# Substitutions in a nanobody against a Nitrososphaera protein

The target is the Nitrosopumilus output domain-containing protein from Nitrososphaera.

Target sequence: MKEIMNAVTDTFSIFGPNTSKVLMFHLENQFGLKPEDIPDKPEHFHAILQQLFGNYASSLELAICKQVRSSNPSHNSEFVRFLEHHALQEVKAA

Starting nanobody, numbered sequentially along the chain: QVQLVESGGRLVQTGGSLRLSCAASGDISGIIIMGWFRQAPGKEREFVAAIIVNSGVPYYADSVAGRFTISRDNAKNTVALQMNSLKPEDTAIYYCAAIRLDGLFELYKYWGQGTQVTVSS

This is the structural model for those sequences.
């Protein structure tokens, strides 16, 4: 899913183009999640973002999903459905 | 909104050490990353180091890895950059930066005014 990887990469590139590369390397080496597997492993990606960003993980996931849908408003992947579902559950629980 | 104030830049000799500090104030809830960029005369601003606020996980540009250490003080919303084994090519204006998530899930980047670091040969 090019749209998913573009959104994740763009979000991680907020400090510049090389920053996403550094963060992706960290995801793989510290957490065992290869960048190419992110679209297919939203549960693992979610768990990592929870460890890194704590209470802000859900908001960051929603920011990523917002960017995916901005590129394609009809986007309906398992990745986006999973992340939106878990982020909404955390908002409701608050 | 968010105000970032750097301090600690000065003139040092090659091989020396220097510690920069950055304090965040204002609407600081939602800050998820803080870090440092630098800009030498005639060059583009480049990434130096950053820290994920919640977990404390740091990351570095290749050019400074092993020489610079970023750390944070949770009680004061302050980050520090310890710079060791300084080289003339580290001469630059060092800018603090922060990334904030707002309530509409938008990401914003904020910059400090910069602090000058000069490394003499």
């Amino acid at each position: 899913m090019k749209e998913i990887m573009n959104a994740v990469t763009d979000t991680f590139s907020i400090f510049g183009p090389n920053t996403s590369k550094v963060l992706m390397f960290h995801l793989e080496n510290q957490f065992g999640l290869k960048p190419e597997d992110i679209p297919d492993k939203p549960e693992h990606f979610h768990a990592i973002l929870q460890q890194l960003f704590g209470n802000y993980a859900s908001s960051l996931e929603l920011a990523i999903c917002k960017q995916v849908r901005s590129s394609n408003p009809s986007h309906n992947s398992e990745f986006v459905r999973f992340l939106e579902h878990h982020a909404l559950q955390e908002v409701k629980a608050a | 909104q968010v105000q970032l104030v750097e301090s600690g830049g000065r003139l040092v000799q090659t091989g020396g050490s220097l510690r920069l500090s950055c304090a965040a104030s204002g609407d600081i809830s939602g800050i998820i990353i803080m870090g440092w960029f630098r800009q030498a005369p005639g060059k583009e601003r480049e990434f130096v180091a950053a820290i994920i606020v919640n977990s404390g996980v740091p990351y570095y540009a290749d050019s400074v890895a092993g020489r610079f250490t970023i750390s944070r003080d949770n009680a004061k919303n302050t980050v520090a950059l310890q710079m060791n084994s300084l080289k003339p090519e580290d001469t630059a204006i060092y800018y603090c930066a922060a990334i904030r998530l707002d309530g509409l899930f938008e990401l914003y980047k904020y910059w400090g005014q910069g602090t000058q670091v000069t490394v003499s040969s």

All structures and binding outcomes here are computed predictions, not measurements.

## I31P/I33M/L104I

The starting nanobody is the first working design. In its CDR1, Ile31 grazes target Tyr56 and Ile33 rests against target Phe15 and Phe53; in CDR3, Leu104 makes a backbone hydrogen bond to target Lys66. According to the prediction, I31P/I33M/L104I binds far worse than the working design. No reliable binding mode emerges. Proline may distort CDR1, but any of the substitutions could be responsible.

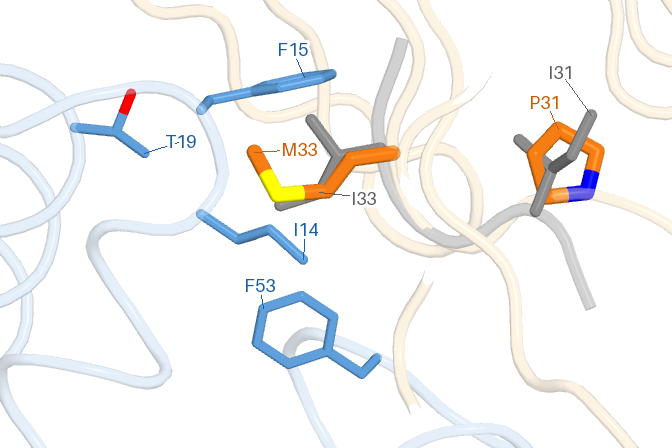
I33M and I31P, with old side chains in gray, new ones in orange, and target Ile14, Phe15, Thr19 and Phe53 in blue. The close-ups each come from a single predicted structure, whose polar contacts are dashed; the discussion ignores those that don't recur across predictions.

## Y59R

Y59R replaces a CDR2 tyrosine that lies against Thr19, Val22 and Leu23 on a target helix. The computed verdict is reduced binding. Arginine cannot be placed with confidence, but a flexible, charged side chain is probably a poor replacement for a ring on this largely nonpolar patch.

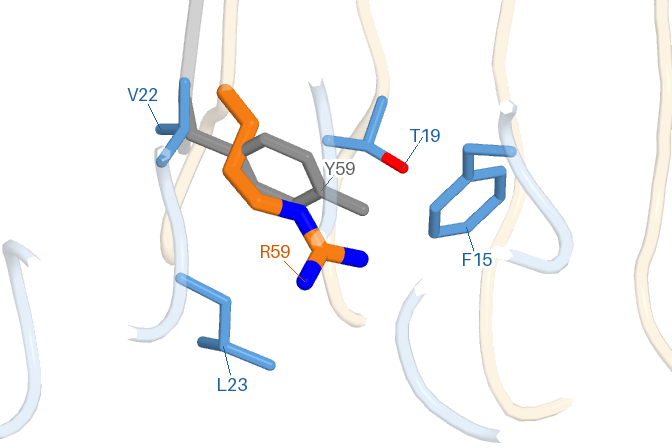
Y59R beside target Thr19, Val22 and Leu23.

## I52V

I52V removes one carbon from CDR2 Ile52, which contacts target Leu52 and Phe53. In the model, this looks like a large step backward. The new contacts are uncertain, although so large a loss from so conservative a substitution suggests that isoleucine fits closely here.

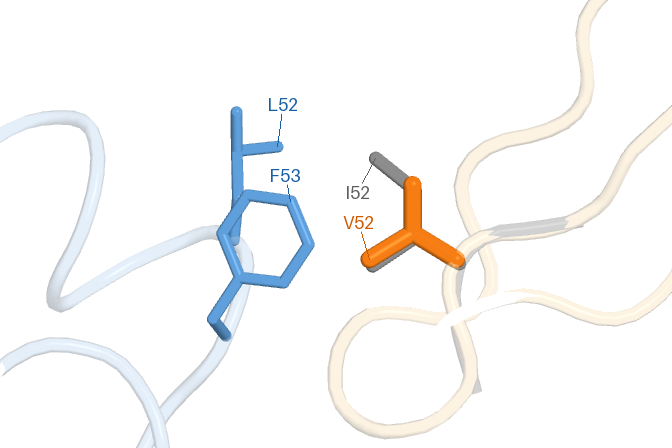
I52V laid onto the working design's pose, with target Leu52 and Phe53.

## S55N

S55N alters CDR2 Ser55, which touches target Leu52 and hydrogen-bonds to its backbone through both main chain and side chain. Our model suggests that the substitution severely hinders recognition of the target. No dependable complex is found. Asparagine is also polar, but may be too long to reproduce the geometry of the serine hydroxyl.

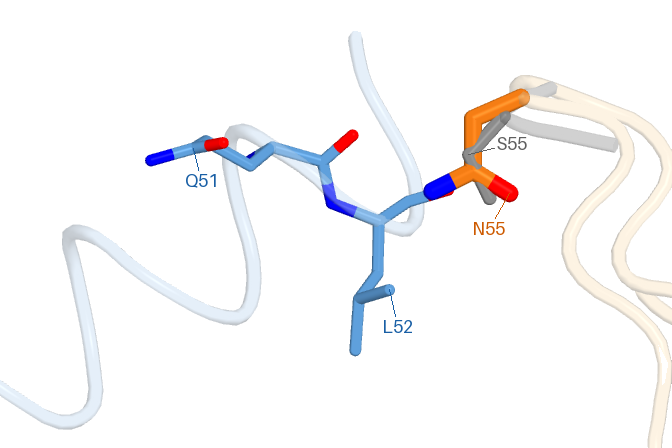
S55N laid onto the working design's pose, with target Gln51 and Leu52.

## A97F/I99Q

A97F/I99Q changes CDR3, where Ala97 touches target Phe15 and Ile99 touches both target Ile14 and Phe15. The variant is predicted to bind far worse than the working design. Its orientation is unresolved; crowding by the new ring and a polar amide against hydrophobic side chains are both plausible causes.

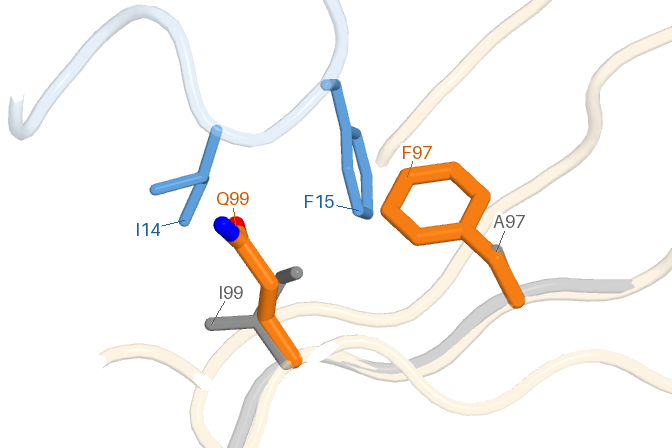
I99Q and A97F laid onto the working design's pose, with target Ile14 and Phe15.

## I32L/S55G/L101F

I32L/S55G/L101F involves every CDR. Binder Ile32 meets target Phe53 and Tyr56, Ser55 hydrogen-bonds to target Leu52, and Leu101 lies against target Ser59 and Leu60. The predicted verdict is greatly reduced binding. Glycine gives up the serine hydroxyl and the other substitutions reshape nonpolar side chains, but without a trustworthy structure the cause remains open.

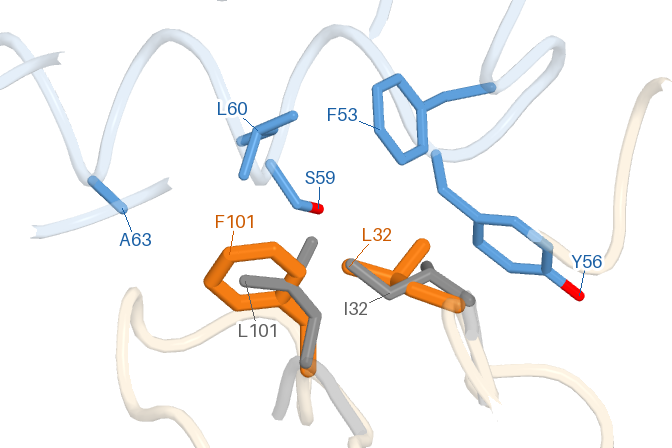
L101F and I32L near target Phe53, Tyr56, Ser59 and Leu60.

## G30W/I99L

G30W/I99L replaces CDR1 Gly30, whose backbone hydrogen-bonds to target Tyr56, and CDR3 Ile99, beside target Ile14 and Phe15. As modelled, the pair looks like a major setback. The contacts cannot be assigned. Tryptophan may not fit where glycine does, or leucine may branch in an unsuitable place.

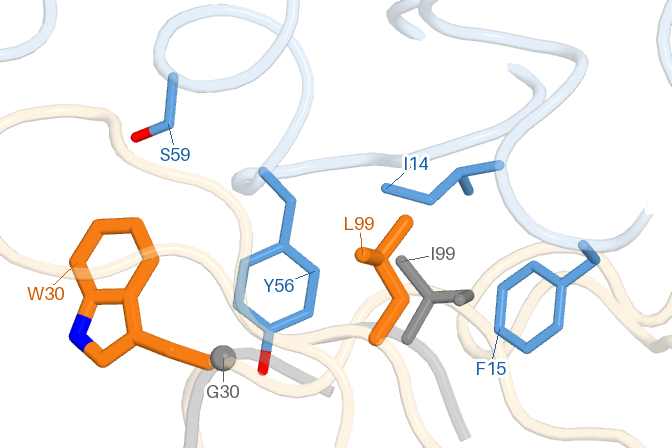
I99L and G30W near target Ile14, Phe15 and Tyr56.

## N54A/I99A

N54A/I99A trims CDR2 Asn54, which touches target Phe53, and CDR3 Ile99, which touches target Ile14 and Phe15. Our model suggests that this strongly hinders recognition. No convincing pose results, perhaps because alanine at binder position 99 leaves a cavity beside the target's hydrophobic residues.

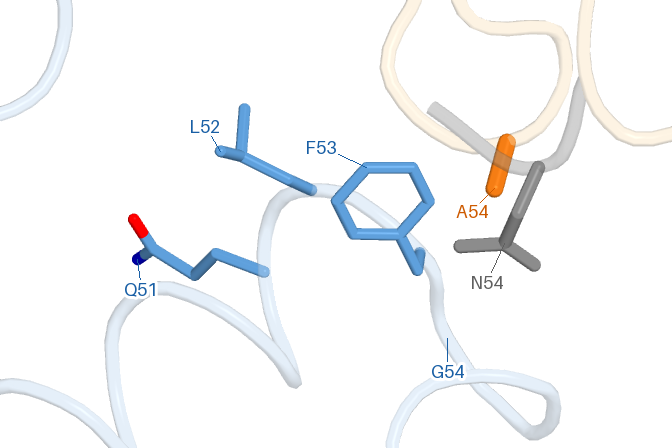
N54A beside target Gln51, Leu52, Phe53 and Gly54.

## Y59H/L107V

Y59H/L107V shrinks CDR2 Tyr59, which covers target Thr19, Val22 and Leu23, and CDR3 Leu107, which reaches target Ile14. According to the prediction, the variant binds far worse than the working design. The new arrangement is uncertain, but both substitutions remove nonpolar surface that the interface may need.

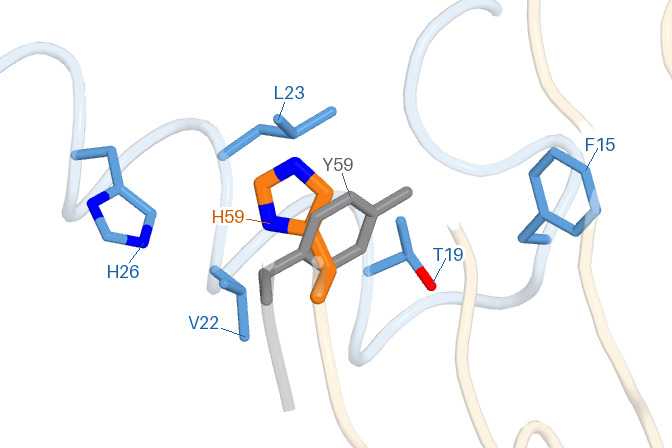
Y59H beside target Thr19, Val22, Leu23 and His26.

## I52M/I99F

I52M/I99F exchanges CDR2 Ile52, which sits against target Leu52 and Phe53, and CDR3 Ile99, which sits against target Ile14 and Phe15. The computed verdict is sharply reduced binding, so the starting sequence remains the working design. The model settles on no clear complex. Both replacements are hydrophobic, which suggests that shape matters as well as chemistry at one or both sites.

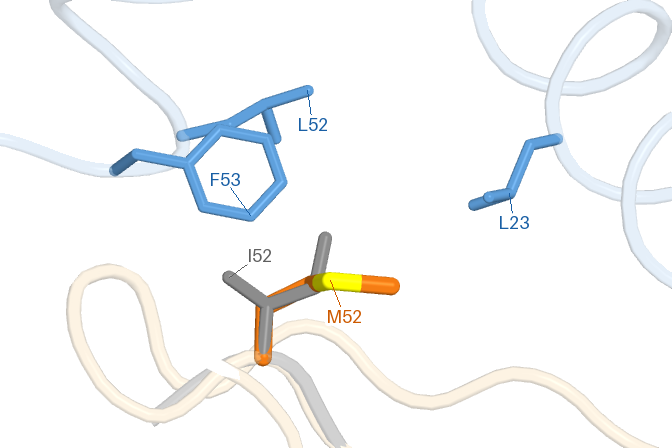
I52M laid onto the working design's pose, with target Leu23, Leu52 and Phe53.

## L104D

L104D places an acid in CDR3, where the backbone of Leu104 hydrogen-bonds to target Lys66. In the prediction, this looks like an improvement, and the variant becomes the working design. Asp104 keeps the same bond, so the contacts alone do not explain the gain. A negative charge near the lysine may help.

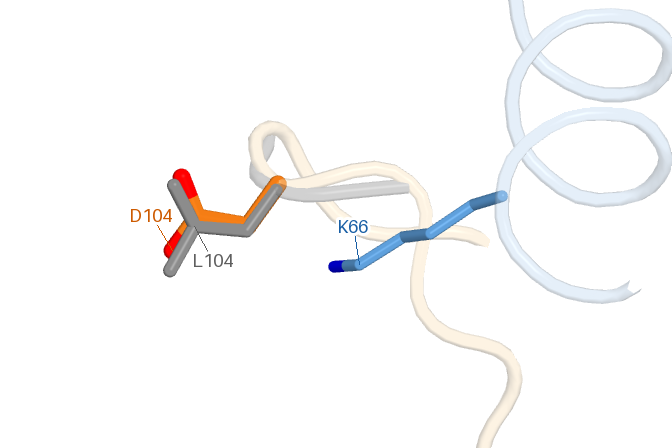
L104D beside target Lys66.

## N54A/F105Y/E106D

N54A/F105Y/E106D spans CDR2 and CDR3. In the working design, Asn54 touches target Phe53 and hydrogen-bonds to the backbone of target Leu52. Binder Phe105 lies across target Ser59, Leu62 and Ala63, while binder Glu106 forms a salt bridge with target Lys66.

Our model suggests that the combination has little effect on recognition, and it is not kept. Ala54 loses the hydrogen bond but still meets Phe53, Tyr105 covers the same helical patch, and Asp106 preserves the salt bridge. Ring and charge are both conserved, which probably explains the tolerance, although opposing effects could also cancel.

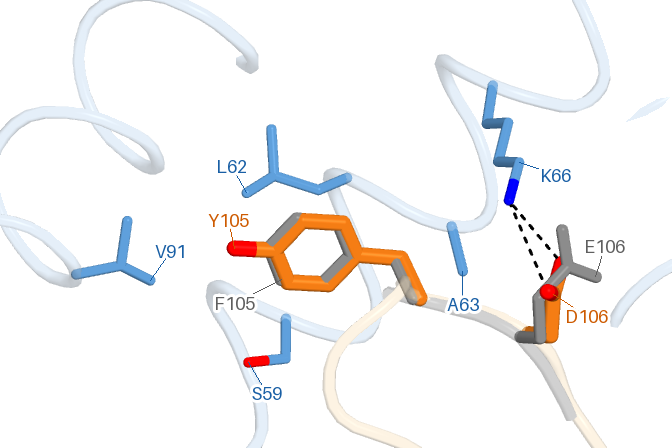
F105Y and E106D near target Ser59, Leu62, Ala63 and Lys66.

## I99P/L101F

I99P/L101F alters CDR3, where Ile99 contacts target Ile14 and Phe15, and Leu101 contacts target Ser59 and Leu60. According to the prediction, the variant binds far worse than the working design. Its placement on the target is unreliable. Proline removes a backbone hydrogen-bond donor and may bend the loop, while phenylalanine may be too bulky for the space that leucine fills.

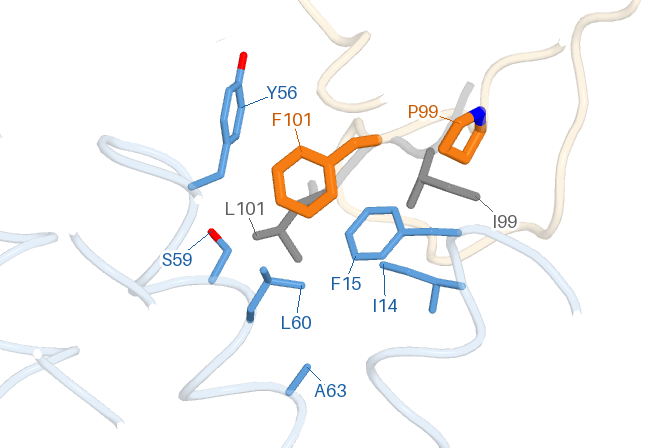
L101F and I99P near target Ile14, Phe15, Ser59 and Leu60.

## F105Y

F105Y adds a hydroxyl to the CDR3 ring that rests on target Ser59, Leu62 and Ala63. The predicted verdict is essentially unchanged binding, and the working design keeps phenylalanine. Tyr105 touches the same residues. Elsewhere, binder Phe47 takes over from binder Tyr59 in contacting target Thr19, and binder Lys109 gains contact with target Phe15. The ring probably does the work here, with the hydroxyl adding little.

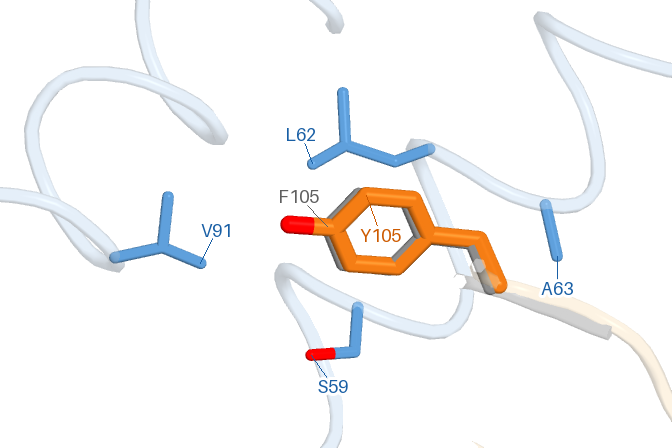
F105Y beside target Ser59, Leu62, Ala63 and Val91.

## N54A/I99V/L101I

N54A/I99V/L101I removes the CDR2 amide that hydrogen-bonds to the backbone of target Leu52, next to Phe53. In CDR3 it shortens Ile99, against target Ile14 and Phe15, and moves the branch point of Leu101, against target Ser59 and Leu60. As modelled, the variant looks like a step forward, and it becomes the working design.

All the new side chains retain their predecessors' packing partners, though Ala54 gives up the hydrogen bond. Binder Lys109 gains a hydrogen bond to the backbone of target Phe15, and binder Val57 loses contact with target His26. CDR3 may be seated more comfortably, but no single substitution can take the credit. Since N54A is accommodated here, I99A becomes the likelier cause of the earlier N54A/I99A loss.

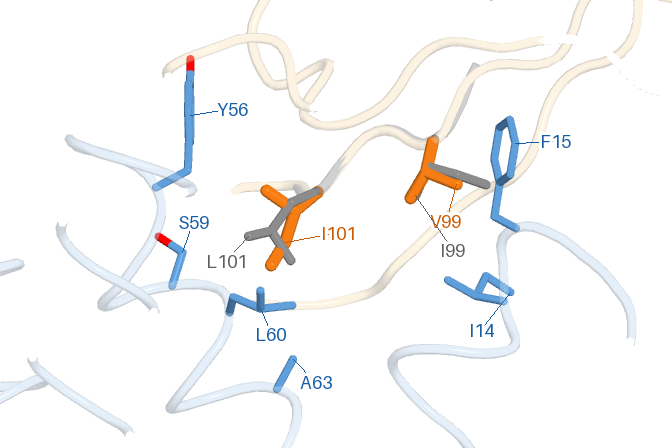
L101I and I99V near target Ile14, Phe15, Ser59 and Leu60.

## S29D/K109L

S29D/K109L changes CDR1 Ser29, which only brushes target Tyr56, and CDR3 Lys109, which leans on target Phe15 and hydrogen-bonds to the backbone of target Ile14 and Phe15. Our model suggests that the pair enhances recognition, and both substitutions enter the working design.

Asp29 remains peripheral. Leu109 trades the hydrogen bonds for nonpolar contact with both Ile14 and Phe15, while binder Leu107 loses touch with Ile14. Leucine plausibly suits this hydrophobic patch because it avoids the cost of partly burying a charge. Both substitutions also make the binder more negative, and their contributions are not separated.

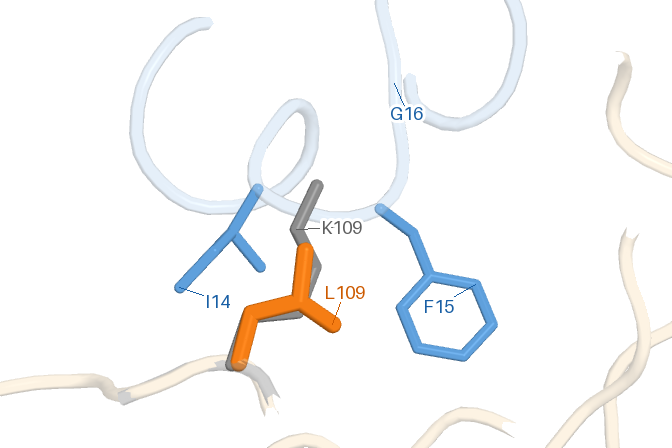
K109L beside target Ile14, Phe15 and Gly16.

## D29M

D29M replaces the CDR1 aspartate at the fringe of target Tyr56. According to the prediction, the variant binds about as well as the working design, which keeps Asp29. Met29 makes the same glancing contact. Indifference between an acid and a nonpolar chain suggests that this position matters little, and points to K109L as the likelier source of the preceding gain.

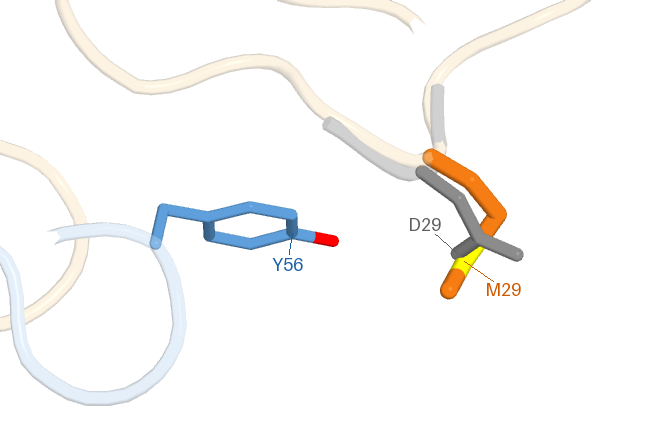
D29M beside target Tyr56.

## E106R/Y108T

E106R/Y108T reverses the charge of CDR3 Glu106, the salt-bridge partner of target Lys66, and shrinks binder Tyr108, which skims target Ile14. The computed verdict is greatly reduced binding. Arg106 hardly reaches Lys66, Thr108 remains marginal, and binder Tyr59 loses contact with target Thr19. Replacing attraction with repulsion is the probable cause, consistent with the earlier tolerance of aspartate at 106, though Tyr108 might also support the loop.

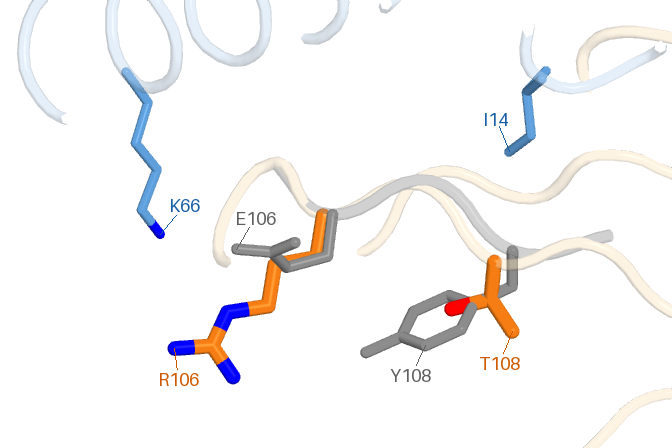
E106R and Y108T near target Ile14 and Lys66.

## A97F

A97F, now on its own, enlarges the CDR3 alanine that touches target Phe15. In the model, this looks like a large step backward. Phe97 scarcely contacts the target ring, which also loses its contacts with binder Phe37 and Phe47 in the framework and Ala50 in CDR2. The small alanine appears to leave room for a pocket, and a bulky replacement probably pushes target Phe15 out of it.

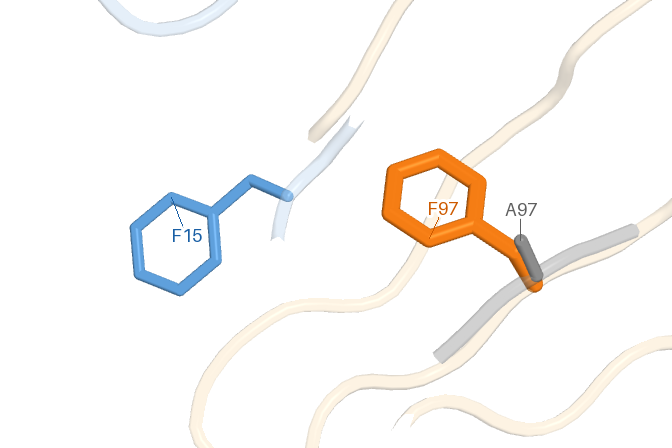
A97F beside target Phe15.

## S29D/N54A/I99V/L101I/L104D/K109L

The best design overall carries S29D/N54A/I99V/L101I/L104D/K109L. It is predicted to bind far better than the starting nanobody, and its interface is modelled with confidence.

Final sequence: QVQLVESGGRLVQTGGSLRLSCAASGDIDGIIIMGWFRQAPGKEREFVAAIIVASGVPYYADSVAGRFTISRDNAKNTVALQMNSLKPEDTAIYYCAAVRIDGDFELYLYWGQGTQVTVSS

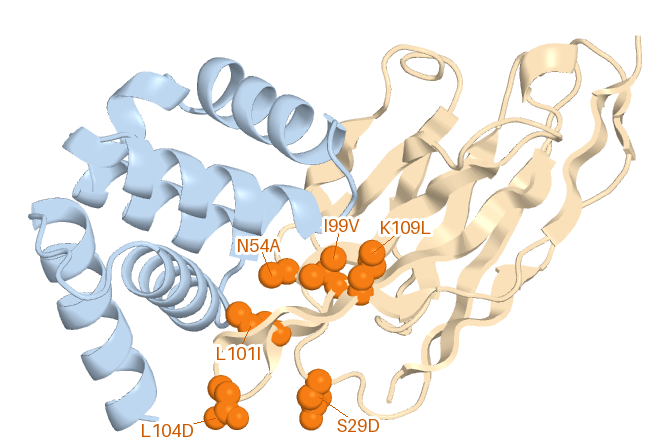
The final complex, with the target in pale blue, the binder in pale orange, and side chains that differ from the start as orange spheres.

The predictions favor a binder that encloses target Phe15 in a nonpolar pocket, lined by binder Ile33, Phe37, Phe47, Ala50 and a small Ala97. Binder Val99 and Leu109 cover both target Ile14 and Phe15. Valine or isoleucine, each branched close to the backbone, suits position 99. Every variant with another residue there fares poorly, although each also carries a second substitution.

Around target Leu52, Phe53 and Tyr56, the models favor keeping binder Ile52 and the hydrogen-bonding Ser55, with Gly30 and Ile32 supported less directly. Binder Tyr59 suits the helix bearing target Thr19 and Val22. Along target Ser59 to Lys66, the favored binder has an aliphatic side chain at 101, an aromatic ring at 105, and acids at 104 and 106. Binder positions 29 and 54 appear more permissive.

The predictions disfavor bulk at binder position 97, a shorter side chain at 52, asparagine at 55 and arginine at 59, and probably also a positive charge facing target Lys66.